# Nanobody substitutions against SdhE

Target, FAD assembly factor SdhE from Alphaproteobacteria: MDDLAIRRKRLLYQSRHRGTQEGDLVLGGFASAHLDRLDGEELDQFEALVGQTDADLMDWISGRATVPDGLGGKVFDLLVKFKNILIEH

Starting nanobody (VHH): EVQLVESGGGLVQTGDSLRLSCAASGSTSGINIMAWFRQAPGKQRELVARVSSDGDTAYADFAKVRFTISRDTAKQTVYLQMSSLRPEDTAVYYCAVIQLNESYWGQGTQVTVSS

Predicted structure:
């Protein structure tokens, strides 16, 4: 198993084991749908987001708070779109 | 494009069980997530459960104990086993497929639970 595959498995596990129902649904679902298609730079972006608390993440993706500059970008935008599919329908 | 057909809804009594089915057809390769949502009269549509292609599941709080989502990947079919049904479960139940950030939806199947 190569280093990239190990990284993807770790990130998938972390996304599915958030400790909150909303985190498991949104982050776990996003990783299931997107993780295999993220390139190295996008994986860096995703890993940075996975390292944040669910409270902060939900505030940012809902727009209740402004996402920090270092965490915004393509992957954050995809996560916002994904959350809207699951929660805002 | 993916087409979804729900079945299994109906009128039942409190305490009964129902199994909903949803078959996906069309361009079904690459489906990542299949899910069930429900919408009760006058309420927003809400996620009930999701299942990924590798079998991982997640449930809304109200569904965790009484409902089970499952998937037959060979048939591209998702099921929702509902047990100990209550009048509060009365809703139109929708099947959804999520592929990246695109979603496809069925027309829904009515579940009505009488006391």
């Amino acid at each position: 198993m190569d280093d990239l595959a190990i990284r993807r498995k770790r990130l998938l596990y972390q996304s599915r084991h958030r400790g909150t129902q909303e985190g498991d649904l949104v982050l776990g679902g996003f990783a299931s749908a997107h993780l295999d298609r993220l390139d190295g730079e996008e994986l860096d972006q995703f890993e940075a987001l996975v390292g944040q608390t669910d409270a902060d993440l939900m505030d940012w993706i809902s727009g209740r708070a402004t996402v920090p500059d270092g965490l915004g970008g393509k992957v954050f935008d995809l996560l916002v779109k994904f959350k809207n599919i699951l929660i805002e329908h | 494009e993916v087409q979804l057909v729900e079945s299994g809804g109906g009128l039942v009594q409190t305490g009964d069980s129902l199994r909903l089915s949803c078959a996906a057809s069309g361009s079904t390769s690459g489906i990542n997530i299949m899910a069930w949502f429900r919408q009760a009269p006058g309420k927003q549509r809400e996620l009930v459960a999701r299942v990924s292609s590798d079998g991982d599941t997640a449930y809304a709080d109200f569904a965790k104990v009484r409902f089970t989502i499952s998937r037959d990947t060979a048939k591209q079919t998702v099921y929702l086993q509902m047990s100990s049904l209550r009048p509060e479960d009365t809703a139109v139940y929708y099947c959804a497929v999520i592929q990246l950030n695109e979603s496809y939806w069925g027309q829904g199947t009515q579940v009505t639970v009488s006391s």

The site was largely helical, spanning target R16 and Q21, the stretch from D24 to R37, and a hydrophobic patch around L78, F82, I85 and L86. Residues are numbered sequentially along each chain, without an antibody numbering scheme. All structures and effects on binding described here were computed, not measured.

## L100V

In the starting sequence, the initial working design, CDR3 residue L100 rested against target H34 and R37. With valine there, the candidate performed about the same in silico and was not kept. V100 touched target F30, H34 and L78, apparently trading one set of contacts for a comparable one.

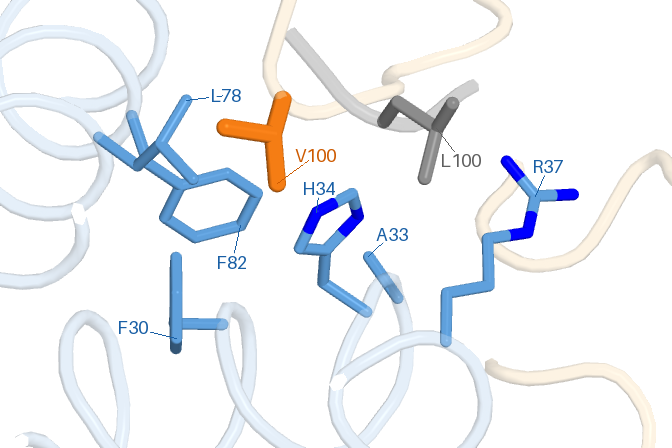
L100V near target F30, H34, R37 and L78, with the old side chain gray, the new one orange and target residues blue. In every panel, a dashed line is a polar contact in that particular model; a bond that most other predictions lack is treated as absent in the text.

## I31F

CDR1 residue I31 had no consistent contact with the target. Its replacement by phenylalanine outperformed the start in silico and became the working design. F31 packed against target L12, S32, L35 and D36, and its backbone hydrogen-bonded to D36. The larger ring probably reached surface that isoleucine could not. Nearby, binder S29 and N32 gained backbone hydrogen bonds to target R37 and S32, respectively.

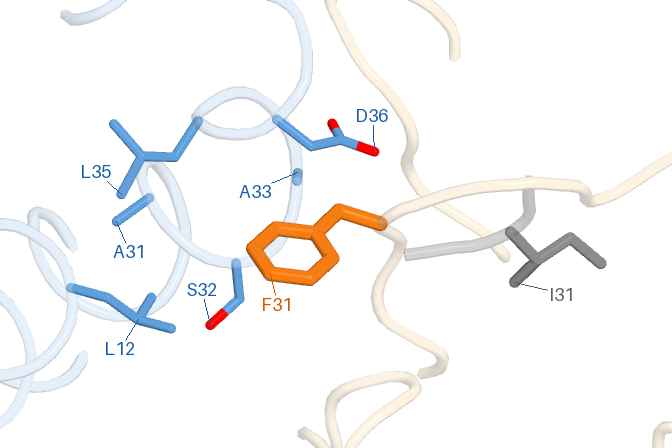
I31F beside target L12, S32, L35 and D36, with the old binder laid onto the new pose.

## R50T

R50 in CDR2 lay against target G29 and hydrogen-bonded to the backbone of D24 and L25. The threonine candidate underperformed badly in silico and was dropped. No reliable bound arrangement emerged, plausibly because threonine was too short to reach that backbone.

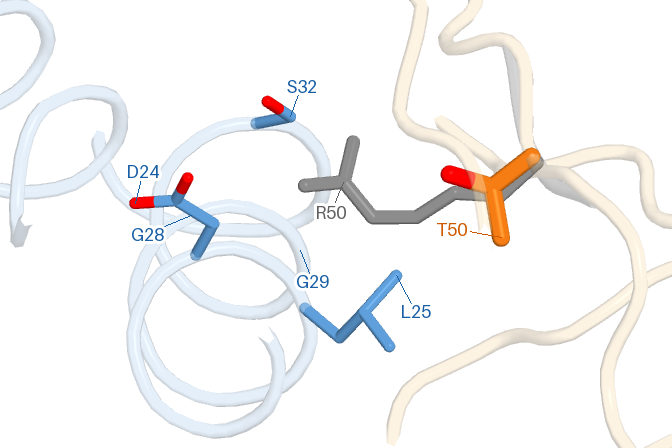
R50T beside target D24, L25 and G29.

## S29N and N101L

The backbone of CDR1 residue S29 bonded to target R37, while N101 in CDR3 only grazed target H34, L78 and K81. Changed together, they underperformed the working design in silico and were set aside. L101 packed against target L78 and K81 and N29 against R37, but binder F31 lost its hold on target L12 and S32 and its bond to D36. That disturbance may explain the decline, though neither substitution could be singled out.

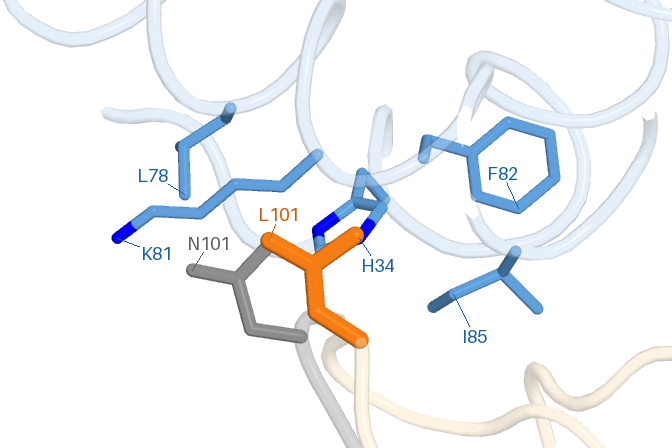
N101L near target H34, L78 and K81.

## D56T

CDR2 residue D56 packed against target R16 and formed a salt bridge with it. Threonine here underperformed by a wide margin in silico and was discarded. The complex could not be modelled with confidence, suggesting that a neutral hydroxyl could not replace the carboxylate facing the arginine.

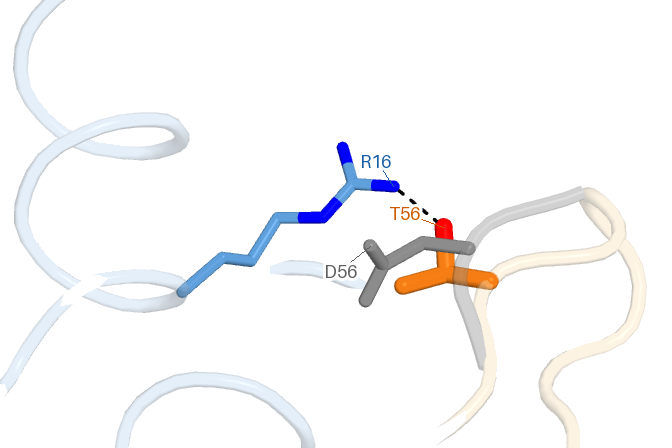
D56T beside target R16.

## R50Y

This substitution put tyrosine in place of the CDR2 arginine that touched target G29 and bonded to the D24 and L25 backbone. In silico it outperformed the working design, and it was carried forward alongside F31. Y50 packed against target L25 and G29 and hydrogen-bonded to the backbone of both. Glycine leaves a helix surface open, so a flat ring could probably lie close while retaining the reach and hydrogen bonding that arginine had supplied.

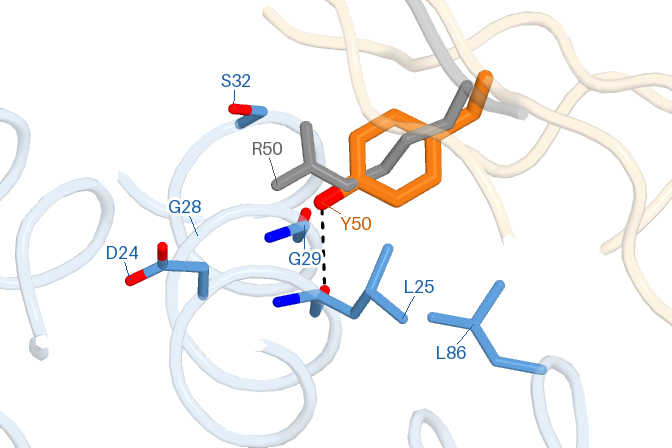
R50Y beside target D24, L25, G28 and G29.

## S29R and Y59W

S29 in CDR1 and Y59 in CDR2 used their backbones to bond to target R37 and Q21, respectively. The double substitution ran about level with the working design in silico and was not adopted. R29 and W59 kept those bonds, as might be expected of contacts that need no particular side chain.

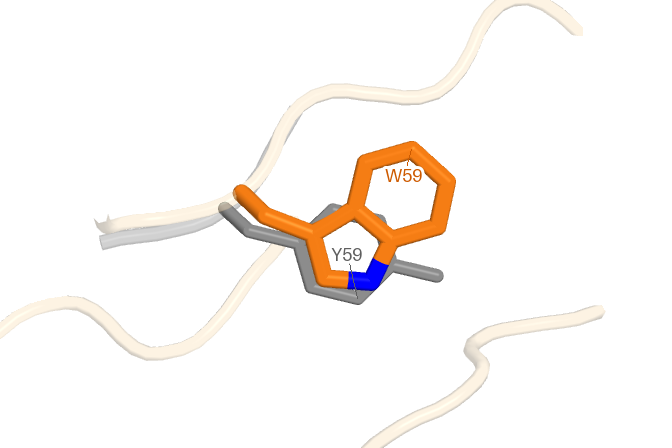
Y59W, with no target residue close enough to be drawn.

## N101L

CDR3 residue N101 now packed against target L78 and K81. Leucine alone made little difference in silico, so the working design stood. L101 touched the same residues, and its extra hydrophobicity brought no evident gain. This hinted that S29N had contributed to the earlier pair's decline, although the background had since changed.

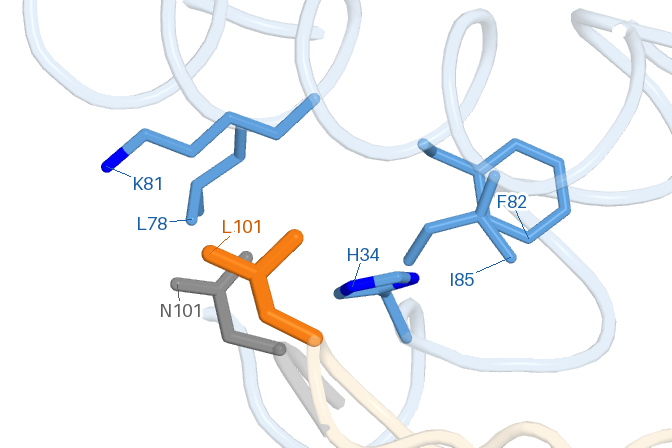
N101L beside target L78 and K81.

## I33P

I33 in CDR1 contacted target S32 and F82. Proline sharply underperformed in silico and was rejected. The candidate had no dependable docked structure. Proline restricts the backbone and lacks an amide hydrogen, so it may have distorted the loop as well as removing isoleucine's packing.

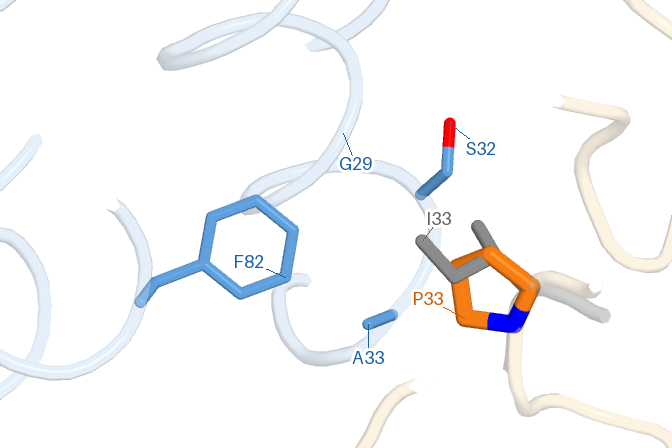
I33P near target S32, A33 and F82.

## D54S

CDR2 residue D54 also formed a salt bridge with target R16. The serine candidate underperformed in silico and was not retained. S54 made no lasting target contact, and binder F31 lost its packing with target L12, S32 and A33. Removing the negative charge was the likely cause, although the predicted cost was smaller than for D56T.

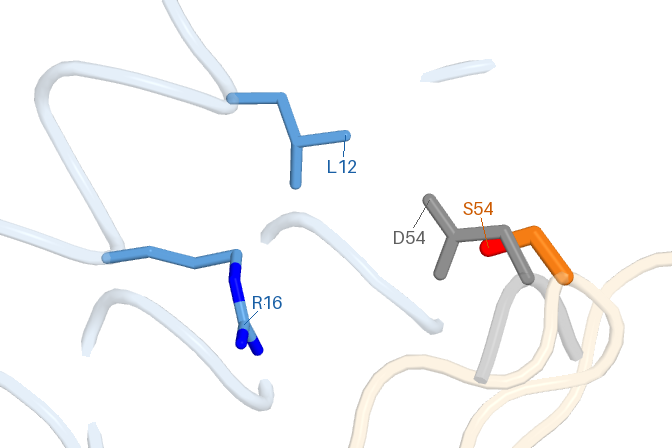
D54S near target L12 and R16.

## I98T and N101Q

Within CDR3, I98 packed against target F82 and I85, and N101 against target L78 and K81. This pair underperformed severely in silico, leaving the working design unchanged. No convincing complex was predicted. Putting a smaller, polar threonine on the hydrophobic patch was a plausible cause, but its effect was not separated from that of Q101.

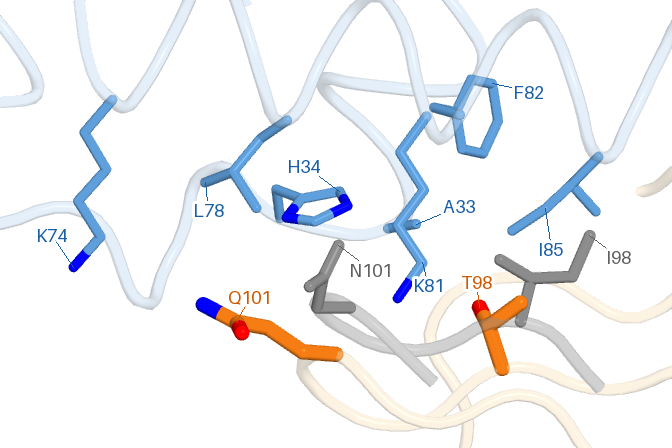
I98T and N101Q near target L78, K81, F82 and I85, with the variant laid onto the earlier design's pose.

## L100V and N101L

CDR3 residue L100 touched target R37 and bonded through its backbone to A33 and H34, while N101 lay against target L78 and K81. Together, the substitutions outperformed the working design in silico, and both were kept along with F31 and Y50.

V100 settled among target F30, H34, L78 and F82, and L101 packed against H34. Both backbones bonded to target K81, and the backbone of binder Q99 gained a bond to target H34. The loop seemed to have shifted, seating the compact valine in a mostly hydrophobic recess. Each substitution had been neutral alone, which suggested cooperation, but L100V had been tested singly only on the starting sequence.

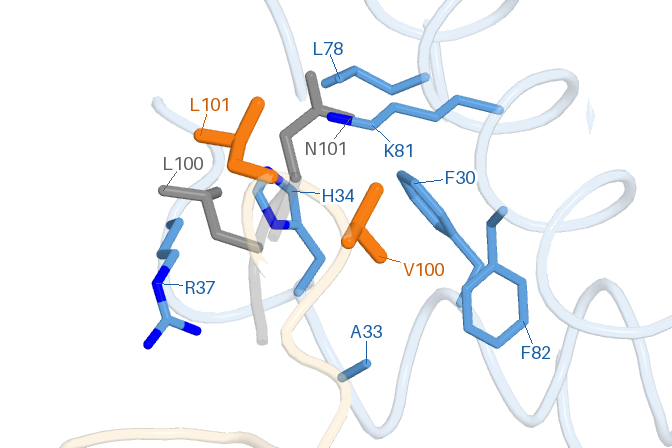
L100V and N101L among target F30, H34, L78, K81 and F82.

## Q99V

Q99 in CDR3 contacted the target through its backbone bond to H34. In silico, valine underperformed heavily, and glutamine stayed. V99 only brushed target A33 and R37, while binder V100 lost target F30, L78 and K81 and moved toward A33 and R37. A side chain branching close to the backbone may have disfavored the loop shape that seated V100.

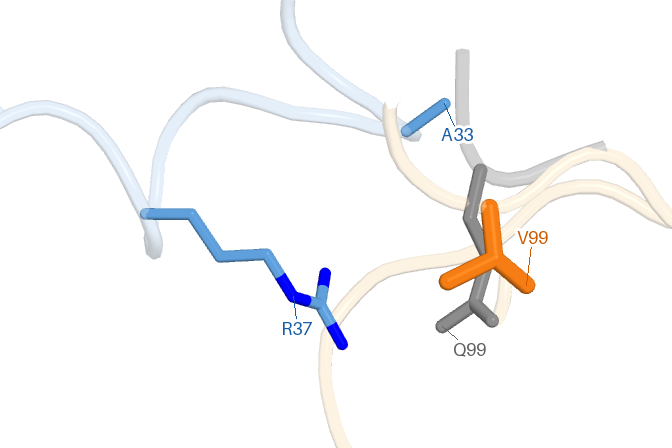
Q99V near target A33 and R37.

## Y50I and V100I

Y50 in CDR2 packed against target L25 and G29 and bonded to their backbone and that of D24. V100 in CDR3 sat among target F30, H34, L78 and F82. With isoleucine at both positions, the candidate greatly underperformed in silico and was dropped. Its placement on the target was uncertain. I50 could not make tyrosine's hydrogen bonds, and I100 may have crowded the recess, so either could have been responsible.

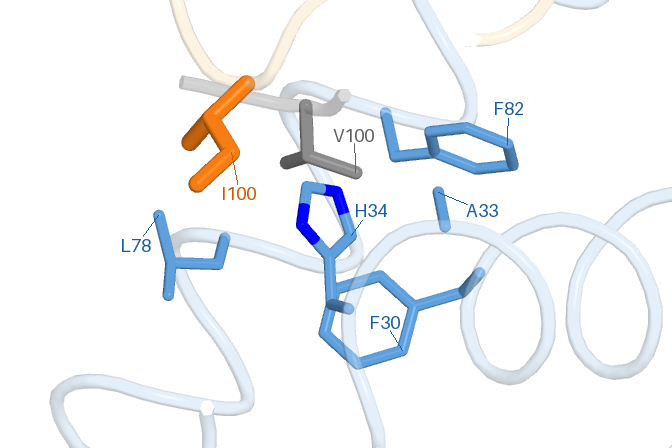
V100I near target F30, H34, L78 and F82.

## F31I

CDR1 residue F31 packed against target S32, A33, L35 and D36, with backbone bonds to D36 and R37. Restoring isoleucine produced a candidate that underperformed by far in silico, so F31 remained. I31 again found no stable contact, and the backbone bonds of binder S29, N32 and Q99 disappeared. The ring thus appeared to help position both CDR1 and CDR3.

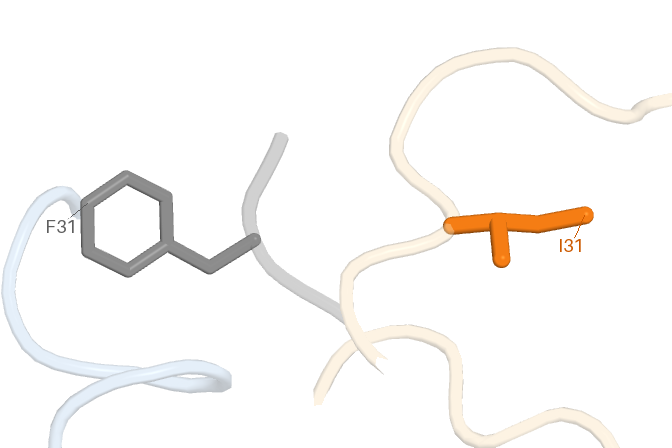
F31I, with the old binder laid onto the new pose and no target residue close enough to be drawn.

## I33R and Y50H

I33 in CDR1 touched target S32, A33 and F82, while Y50 in CDR2 covered target L25 and G29 and bonded to the nearby backbone. The combination underperformed drastically in silico and was not kept. No trustworthy binding geometry was found. Arginine may have brought charge into a nonpolar contact, and histidine may have lacked the reach of tyrosine or arginine at position 50, but neither was tested alone.

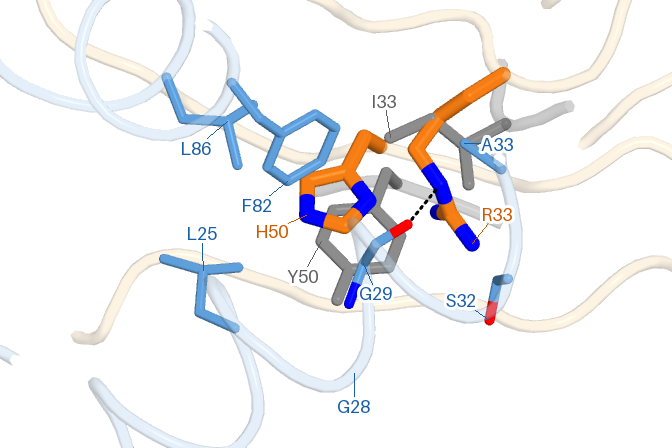
I33R and Y50H near target L25, G29, S32, A33 and F82.

## Y59G and I98K

Y59 in CDR2 made only glancing contact with target Q21 and L25, whereas I98 in CDR3 packed against target F82 and I85. This candidate underperformed markedly in silico and was discarded. It yielded no well-defined complex. Lysine's charge probably suited the hydrophobic patch poorly, though glycine could also have loosened CDR2.

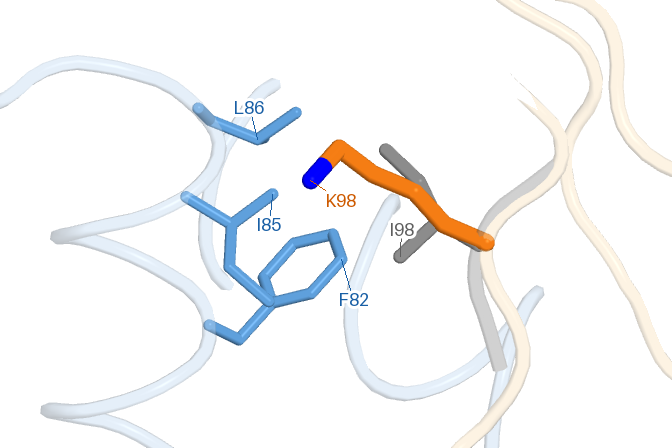
I98K near target F82, I85 and L86, with the variant laid onto the earlier design's pose.

## The resulting design

The best design carried I31F, R50Y, L100V and N101L. It far outperformed the start in silico, with a confidently predicted interface.

Final sequence: EVQLVESGGGLVQTGDSLRLSCAASGSTSGFNIMAWFRQAPGKQRELVAYVSSDGDTAYADFAKVRFTISRDTAKQTVYLQMSSLRPEDTAVYYCAVIQVLESYWGQGTQVTVSS

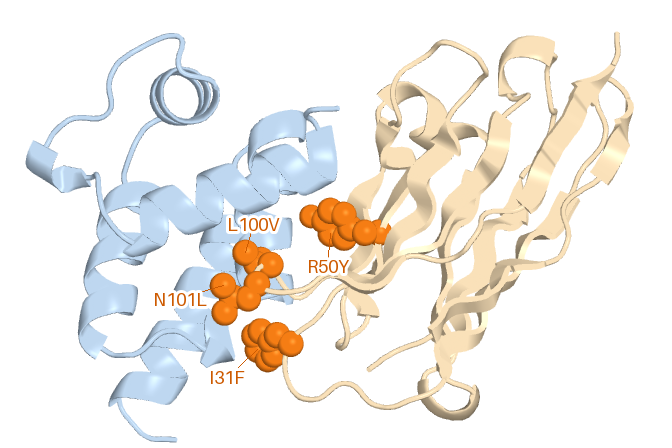
The whole final complex, with the target pale blue, the binder pale orange and the side chains that differ from the start as orange spheres.

## What the predictions favored

The predictions favored an aromatic ring at binder position 31, against target S32, L35 and D36. Position 50 needed a long side chain able to hydrogen-bond to the target backbone around L25, with tyrosine preferred to arginine. Aspartates at 54 and especially 56 complemented target R16.

On the hydrophobic side, the models favored keeping binder I33 against target F82 and I98 against F82 and I85, although position 98 was changed only in pairs. Binder V100 with L101 suited the region around target F30, H34, L78 and K81, with Q99 apparently supporting the loop. Binder positions 29 and 59 tolerated larger side chains in one combination, without gain.

The substitutions to avoid were those that shortened residue 50, removed the ring at 31 or either negative charge, or introduced proline at 33 or valine at 99. Less certainly, the predictions also disfavored polar or charged side chains facing target F82 and I85.